Side-chain replacements in a nanobody against a ChrR-like cupin

The site on this bacterial ChrR-like cupin domain-containing protein poses a mixed chemical problem. Aromatic and aliphatic side chains lie beside charged ones, among loops rich in polar groups. A binder has to cover the nonpolar surface while making up for the hydrogen bonds to water that it displaces.

Target sequence: MKSFVTYWNPLDLENSDKWEEIEGSNGQLWQLTLAIDSETGDYTRLTKFVNGANTEKFGAKNHNYPEEILILCGRLYDAAFDQWLSAGYYASRPPGEVHGPFIADGECIVLEISYPSQLSTVN

Starting nanobody (VHH): QLQLVESGGGLVQAGGSMRLSCAASGTISKAEMGWHRQAPGKQRELVAKIYFRNTDYDDSVKGRFTISRDNTKNTVYLQMNSLKVEDTAVYYCAAALNDWNDYGYWGQGTQVTVSS

Predicted complex (target, then binder):
């Protein structure tokens, strides 16, 4: 089961040092894990795209497990869907769904809830 | 600057067993770890991967190979049973530290030779 966390605000500036840069992003992408199951790797996480972030160098991605996302702020272009996504957009991604690369307009923070424990079962 | 060092390779007869080890210079508990192999004249292929307790295997090794991890020792293992001549290859340990990254850290490789 994912770890338990009492109310806190990961977006407060006093917590900015808890964010970790994604290697190779040149300061453009940051993550903060909110809760994780230490056995399965199921997680609730925030990903921050700085203003103007462009993830073309990482290419399009997919996961072999399902993932939910909710855009909390900013706008994010998803090239795989040719679509701009503003705050409030939600998706429940099936395993294997291609997404990205992305371009951020304004600082974009995405809530991600991923389920590595639920490998593809679709036939 | 994660460094990976494989060990445990060598010569083994078909039907035998062998255990490979991959020692990491830092914490791998949240990384996806993989064993890859490259046979002479062939492309490098993923053999097994582990992410937390979740494992996945190439069809050619399912039921014969087992990937495991000891996070207190920062070490990944590949137990290879019922070895076949076609398992002969250089075996590489690799790490992807984040799901945005491909396997970006590689060991030097260890030779496994299966004789008939």
């Amino acid at each position: 089961m994912k770890s338990f966390v009492t109310y806190w605000n990961p977006l407060d500036l006093e917590n900015s040092d808890k964010w970790e840069e994604i290697e190779g992003s040149n300061g453009q992408l940051w993550q903060l894990t909110l809760a994780i199951d230490s056995e399965t790797g199921d997680y609730t996480r925030l990903t921050k795209f700085v203003n103007g972030a462009n993830t073309e160098k990482f290419g399009a991605k997919n996961h072999n497990y399902p993932e939910e996302i909710l855009i909390l702020c900013g706008r994010l272009y998803d090239a795989a869907f040719d679509q701009w996504l503003s705050a409030g957009y939600y998706a429940s991604r099936p395993p294997g769904e291609v997404h990205g690369p992305f371009i951020a307009d304004g600082e974009c923070i995405v809530l991600e809830i991923s389920y590595p424990s639920q490998l593809s079962t679709v036939n | 600057q994660l460094q990976l060092v494989e060990s445990g390779g060598g010569l083994v007869q078909a039907g035998g067993s062998m255990r490979l080890s991959c020692a990491a210079s830092g914490t791998i508990s949240k990384a996806e770890m993989g064993w890859h192999r490259q046979a002479p004249g062939k492309q490098r292929e993923l053999v097994a991967k582990i992410y937390f307790r979740n494992t996945d295997y190439d069809d050619s090794v399912k039921g014969r190979f087992t990937i495991s991890r000891d996070n207190t020792k920062n070490t990944v293992y590949l137990q290879m049973n019922s070895l076949k001549v076609e398992d002969t290859a250089v075996y590489y340990c690799a790490a992807a530290l984040n799901d945005w990254n491909d396997y970006g850290y590689w060991g030097q490789g260890t030779q496994v030779t299966v004789s008939s």

All structures and outcomes here are computed, not measured, and real binding may differ. Residues are numbered sequentially along each chain, without an antibody numbering scheme.

In the starting model, the nanobody's CDR2 loop lies against target residues 36 to 41 and Pro116. Its CDR3 loop meets a nonpolar cluster and the charged target residues Glu23, Arg45 and Lys61. Each mutant makes one replacement in the baseline, the best nanobody so far.

1. Predicted affinity after Trp100→Phe stands below that of the baseline. In CDR3, the tryptophan rests against target Ile22, Leu29, Phe49, Thr55, Phe58 and Phe102, and its backbone hydrogen-bonds to target Lys61. The mutant cannot be placed reliably on the target. Phenylalanine is still aromatic, but its single ring may be too small to span this cluster.

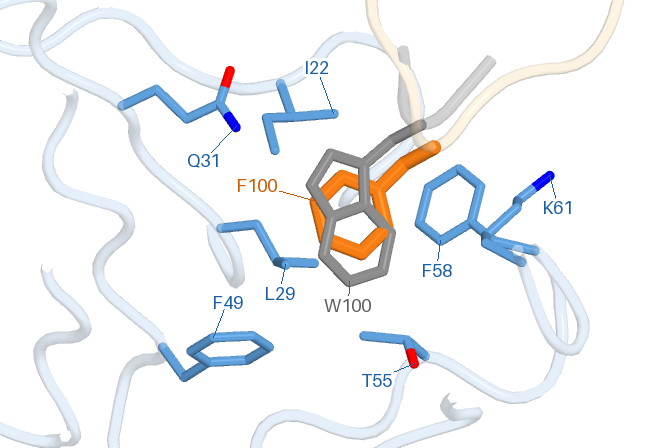
Trp100→Phe, with the old side chain in gray, the new one in orange and target residues including Ile22, Leu29, Phe49 and Phe58 in blue. Dashes in these pictures mark polar contacts in a single prediction; the text follows the consensus of the predictions, so the two can differ.

2. Relative to the baseline, Tyr105→His is predicted to bind better. The CDR3 tyrosine both leans on target Glu23 and hydrogen-bonds to it, whereas histidine keeps only the hydrogen bond. A smaller polar ring may suit the carboxylate, though the contacts alone do not explain the gain. His105 joins the baseline.

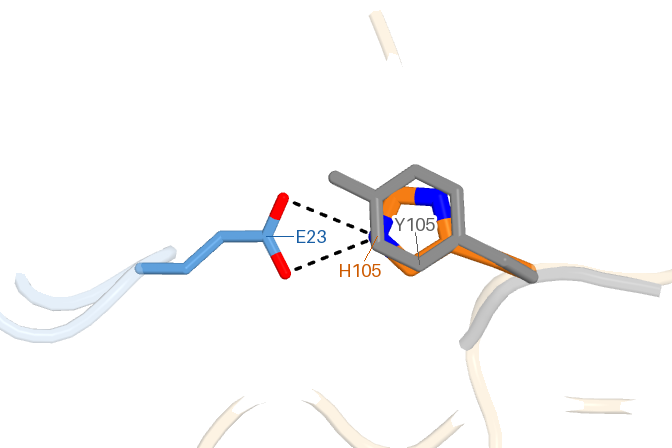
Tyr105→His beside target Glu23.

3. Modelled binding under Phe52→Met is impaired. The CDR2 phenylalanine lies along target Ile36, Ser38, Glu39, Thr40 and Gly41. Methionine loses Ser38 and Glu39, although binder Tyr51 gains contact with target Gly41. A flexible chain probably covers this stretch less well than a flat ring.

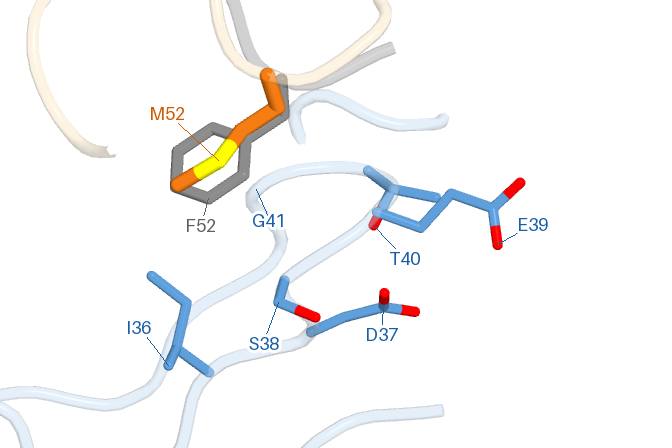
Phe52→Met along target Ile36 to Gly41.

4. Computed affinity after Asp99→Pro stands far below that of the baseline. This CDR3 aspartate forms a salt bridge with target Arg45 and touches target His63. With proline, no dependable binding geometry emerges. Proline removes the charge and also constrains the backbone, and either change could be responsible.

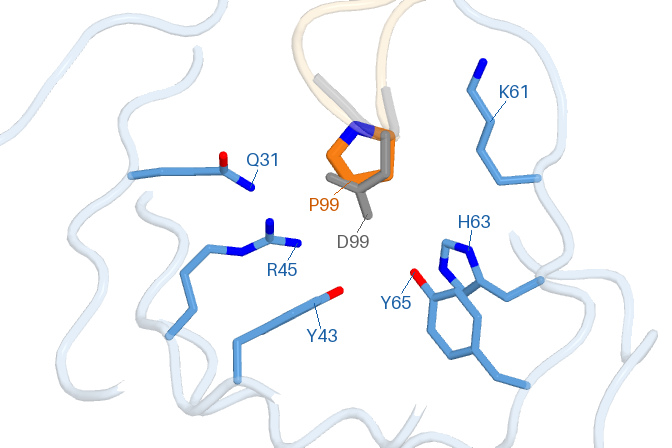
Asp99→Pro near target Tyr43, Arg45, His63 and Tyr65.

5. Relative to the baseline, Tyr103→Phe is expected to bind about the same. Neither ring at this CDR3 position makes a persistent contact with the target, so the hydroxyl presumably has little to contribute at the interface. The baseline keeps Tyr103.

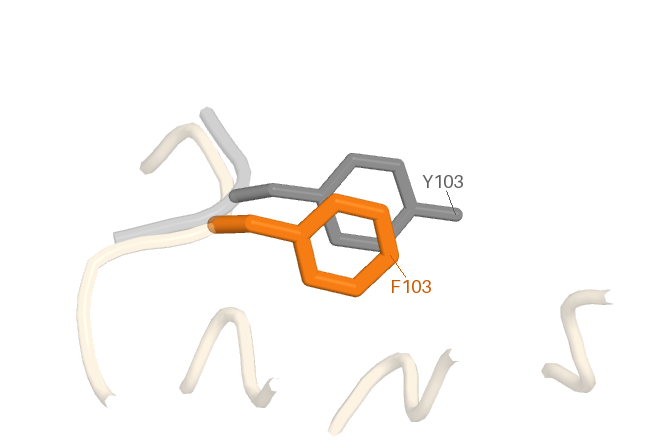
Tyr103→Phe, with no target residue near enough to draw.

6. Predicted binding under Phe52→Tyr is impaired. Tyrosine retains the contacts with target Ile36, Ser38, Thr40 and Gly41 but, like methionine, loses target Glu39. Aromatic character alone seems insufficient: the added hydroxyl may displace the ring or be costly to strip of water.

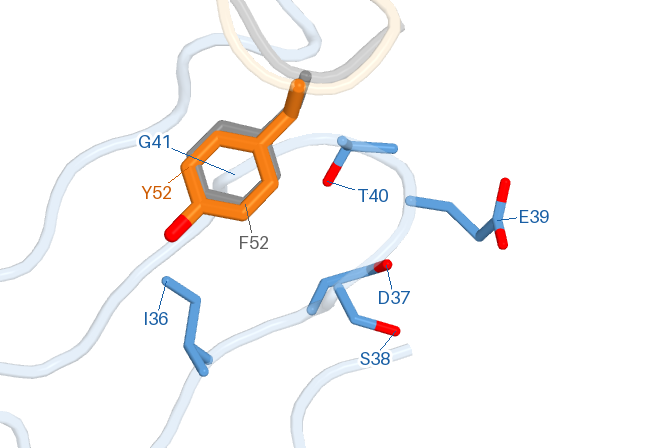
Phe52→Tyr along target Ile36 to Gly41.

7. Modelled affinity after Asn98→Tyr stands far below that of the baseline. The CDR3 asparagine sits against target Ile22 and hydrogen-bonds to target Gln31, while the tyrosine mutant has no well-defined bound position. A space that accepts a small amide may have no room for a phenol ring.

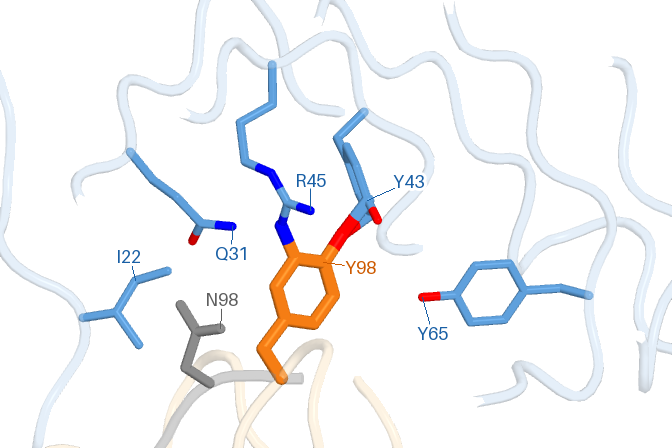
Asn98→Tyr near target Ile22, Gln31, Tyr43 and Arg45.

8. Relative to the baseline, Trp100→Asp is predicted to bind far worse. The baseline indole is surrounded by target Ile22, Leu29, Phe49, Thr55, Phe58, Lys61 and Phe102; aspartate yields no trustworthy complex. A small carboxylate is a poor match for this largely nonpolar pocket. The loss exceeds that with phenylalanine, suggesting that both size and hydrophobicity matter.

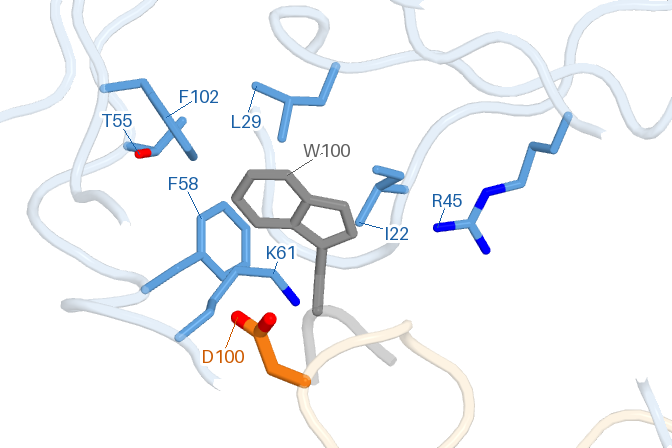
Trp100→Asp, overlaid on the earlier design's pose, among target Ile22, Leu29, Phe58 and Phe102.

9. Computed binding under Asp99→Lys is severely impaired. A positive side chain replaces the acidic partner of target Arg45, and the nanobody's placement becomes uncertain. Charge repulsion is plausible. Since proline also fares badly, the simplest shared explanation is loss of the salt bridge.

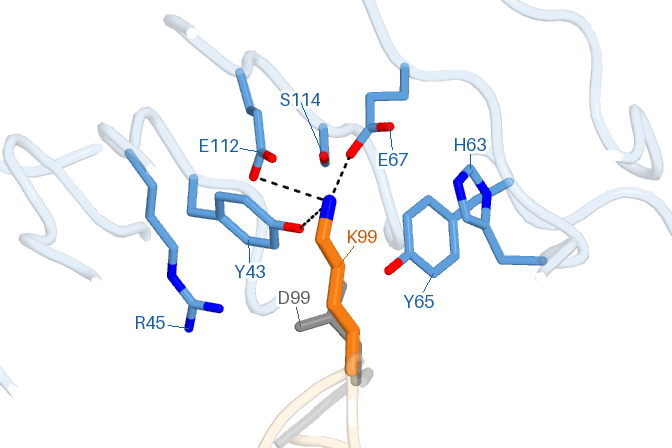
Asp99→Lys near target Arg45, His63, Glu67 and Glu112.

10. Predicted affinity after Phe52→Leu stands far below that of the baseline. Where phenylalanine covers target Ile36 and Ser38 to Gly41, leucine gives no reliable arrangement to inspect. Taken with methionine and tyrosine, this suggests that the surface prefers a flat, unsubstituted ring, which a branched aliphatic group imitates poorly.

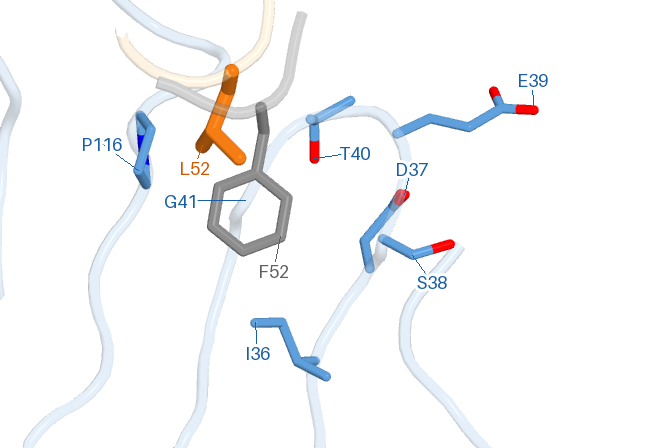
Phe52→Leu beside target Ile36 to Gly41 and Pro116.

11. Relative to the baseline, Asn101→Phe is expected to bind worse. The CDR3 asparagine hydrogen-bonds to the backbone of target Glu23. Phenylalanine cannot make that bond and settles against target Phe58 instead. The new nonpolar contact apparently does not repay the lost polar one.

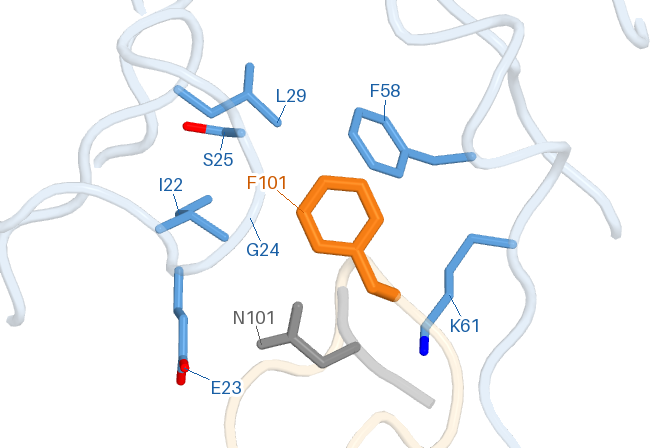
Asn101→Phe near target Ile22, Glu23 and Phe58.

12. Modelled binding under Asn101→Trp is severely impaired. The amide that bonds to the backbone of target Glu23 is gone, and no convincing complex is found. The bulkier indole may add crowding to the penalty already seen with phenylalanine.

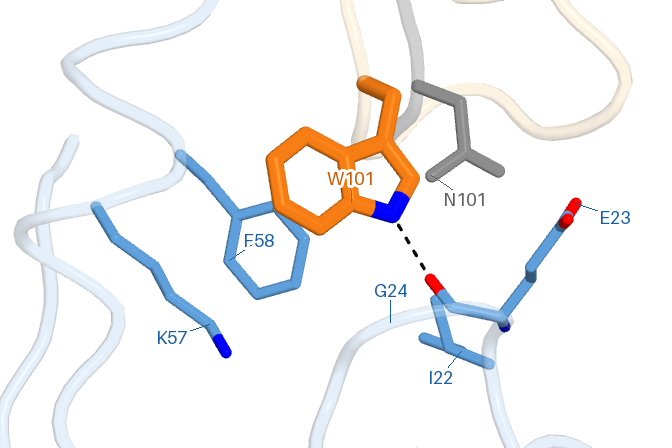
Asn101→Trp near target Glu23, Lys57 and Phe58.

13. Computed affinity after Asn101→Ser stands below that of the baseline. Serine also trades the backbone bond at target Glu23 for contact with target Phe58, and binder Asn98 loses its hydrogen bond to target Gln31. Bulk cannot account for all the results at this position. The reach and geometry of the asparagine amide probably matter.

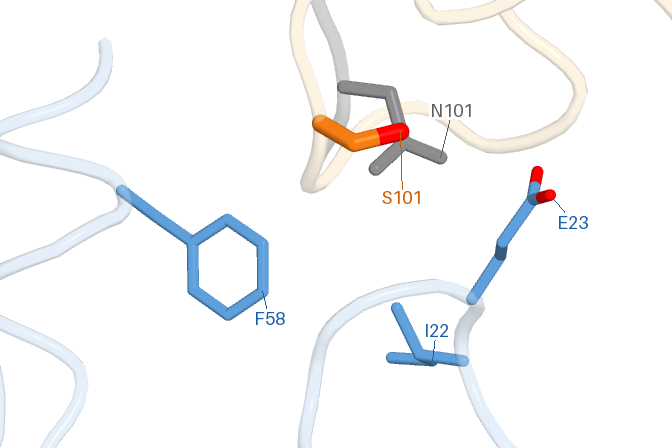
Asn101→Ser near target Ile22, Glu23 and Phe58.

14. Relative to the baseline, Lys49→His is predicted to bind better. The CDR2 lysine has no lasting target contact. Histidine nestles against target Asn64 and Leu119 and hydrogen-bonds to target Thr121 and the backbone of target Ser120. The nanobody shifts as well: its CDR1 Glu32 now hydrogen-bonds to target Asn64, while its framework Leu46 touches target Thr121 and bonds through its own backbone to target Asn123. In exchange, binder Phe52 leaves target Ile36, and binder Asn98 leaves target Ile22 and Gln31. A compact ring able both to pack and to hydrogen-bond seems to suit the target's C-terminal segment well enough to outweigh those losses. His49 joins the baseline.

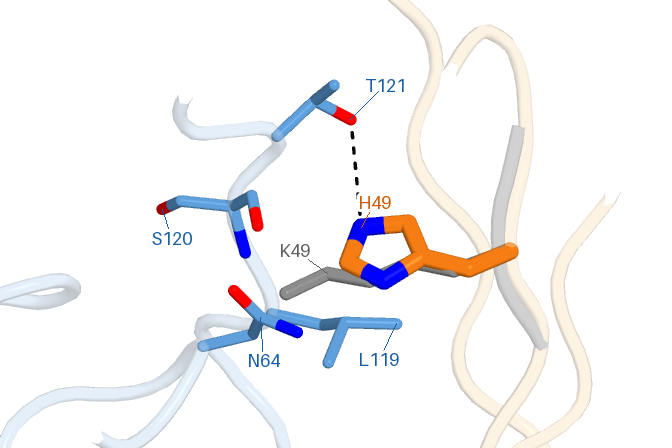
Lys49→His, with the old binder overlaid on the new pose, beside target Asn64, Leu119, Ser120 and Thr121.

15. Predicted binding under Asp56→Tyr is severely impaired. In the shifted baseline, this CDR2 aspartate touches target Leu119 and Ser120 and hydrogen-bonds to both the backbone and the side chain of target Thr121. Tyrosine leaves the binding geometry unresolved. Its long ring probably cannot reproduce the close bonding of a short carboxylate.

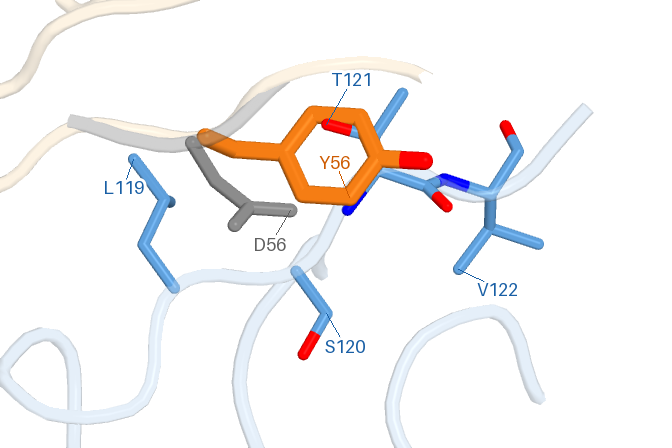
Asp56→Tyr, overlaid on the earlier design's pose, beside target Leu119 to Val122.

16. Modelled affinity after Tyr57→Ser stands above that of the baseline. Before and after, this CDR2 position hydrogen-bonds to target Thr121 through its own backbone, so the contacts do not explain the gain. A smaller side chain might let the backbone settle more easily. Ser57 joins the baseline.

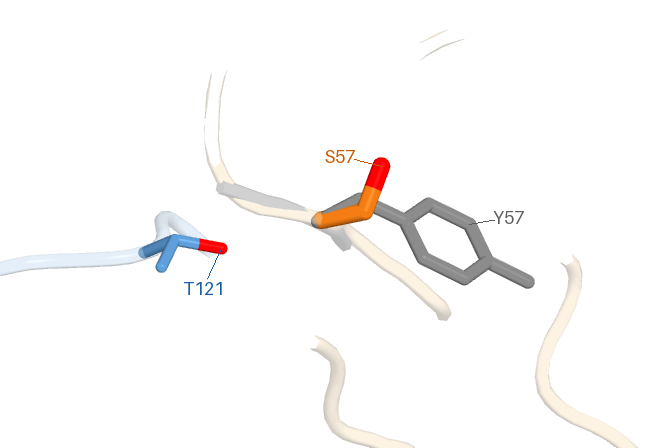
Tyr57→Ser beside target Thr121.

The best design overall carries Lys49→His/Tyr57→Ser/Tyr105→His. It is predicted to bind far better than the starting nanobody, with moderate confidence in the modelled interface.

Final nanobody: QLQLVESGGGLVQAGGSMRLSCAASGTISKAEMGWHRQAPGKQRELVAHIYFRNTDSDDSVKGRFTISRDNTKNTVYLQMNSLKVEDTAVYYCAAALNDWNDYGHWGQGTQVTVSS

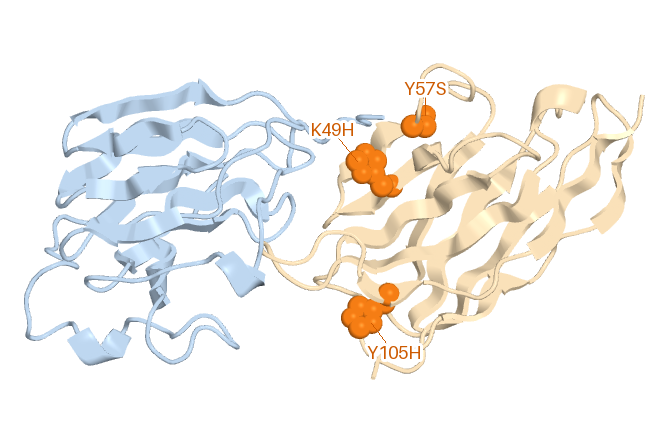
The whole final complex, with the target in pale blue, the nanobody in pale orange and its replaced side chains, His49, Ser57 and His105, as orange spheres.

For this target, the predictions favor a CDR3 that presents a large aromatic group next to an acid. Binder Trp100 fills the pocket around target Ile22, Leu29, Phe58 and Phe102, and binder Asp99 pairs with target Arg45. In CDR2 they favor a plain phenyl ring at position 52, against target Glu39 to Gly41. Its neighbours Tyr51, Arg53 and Asn54 also contact the target, with Arg53 forming a salt bridge to target Glu39, but alternatives there are untested.

Along target Leu119 to Asn123, the predictions favor compact polar residues on the binder: histidine at 49, aspartate at 56 and serine at 57, the last bonding through its backbone. They also prefer binder Asn98, Asn101 and His105 to the alternatives tried. Those comparisons precede the shift in pose, however, and none of these residues holds a steady contact in the final model.

The binder changes that the predictions disfavor are a smaller ring or an acid at 100, proline or a positive charge at 99, an aliphatic chain or an added hydroxyl at 52, serine at 101, and bulky aromatic rings in place of the short hydrogen-bonding side chains at 56, 98 and 101.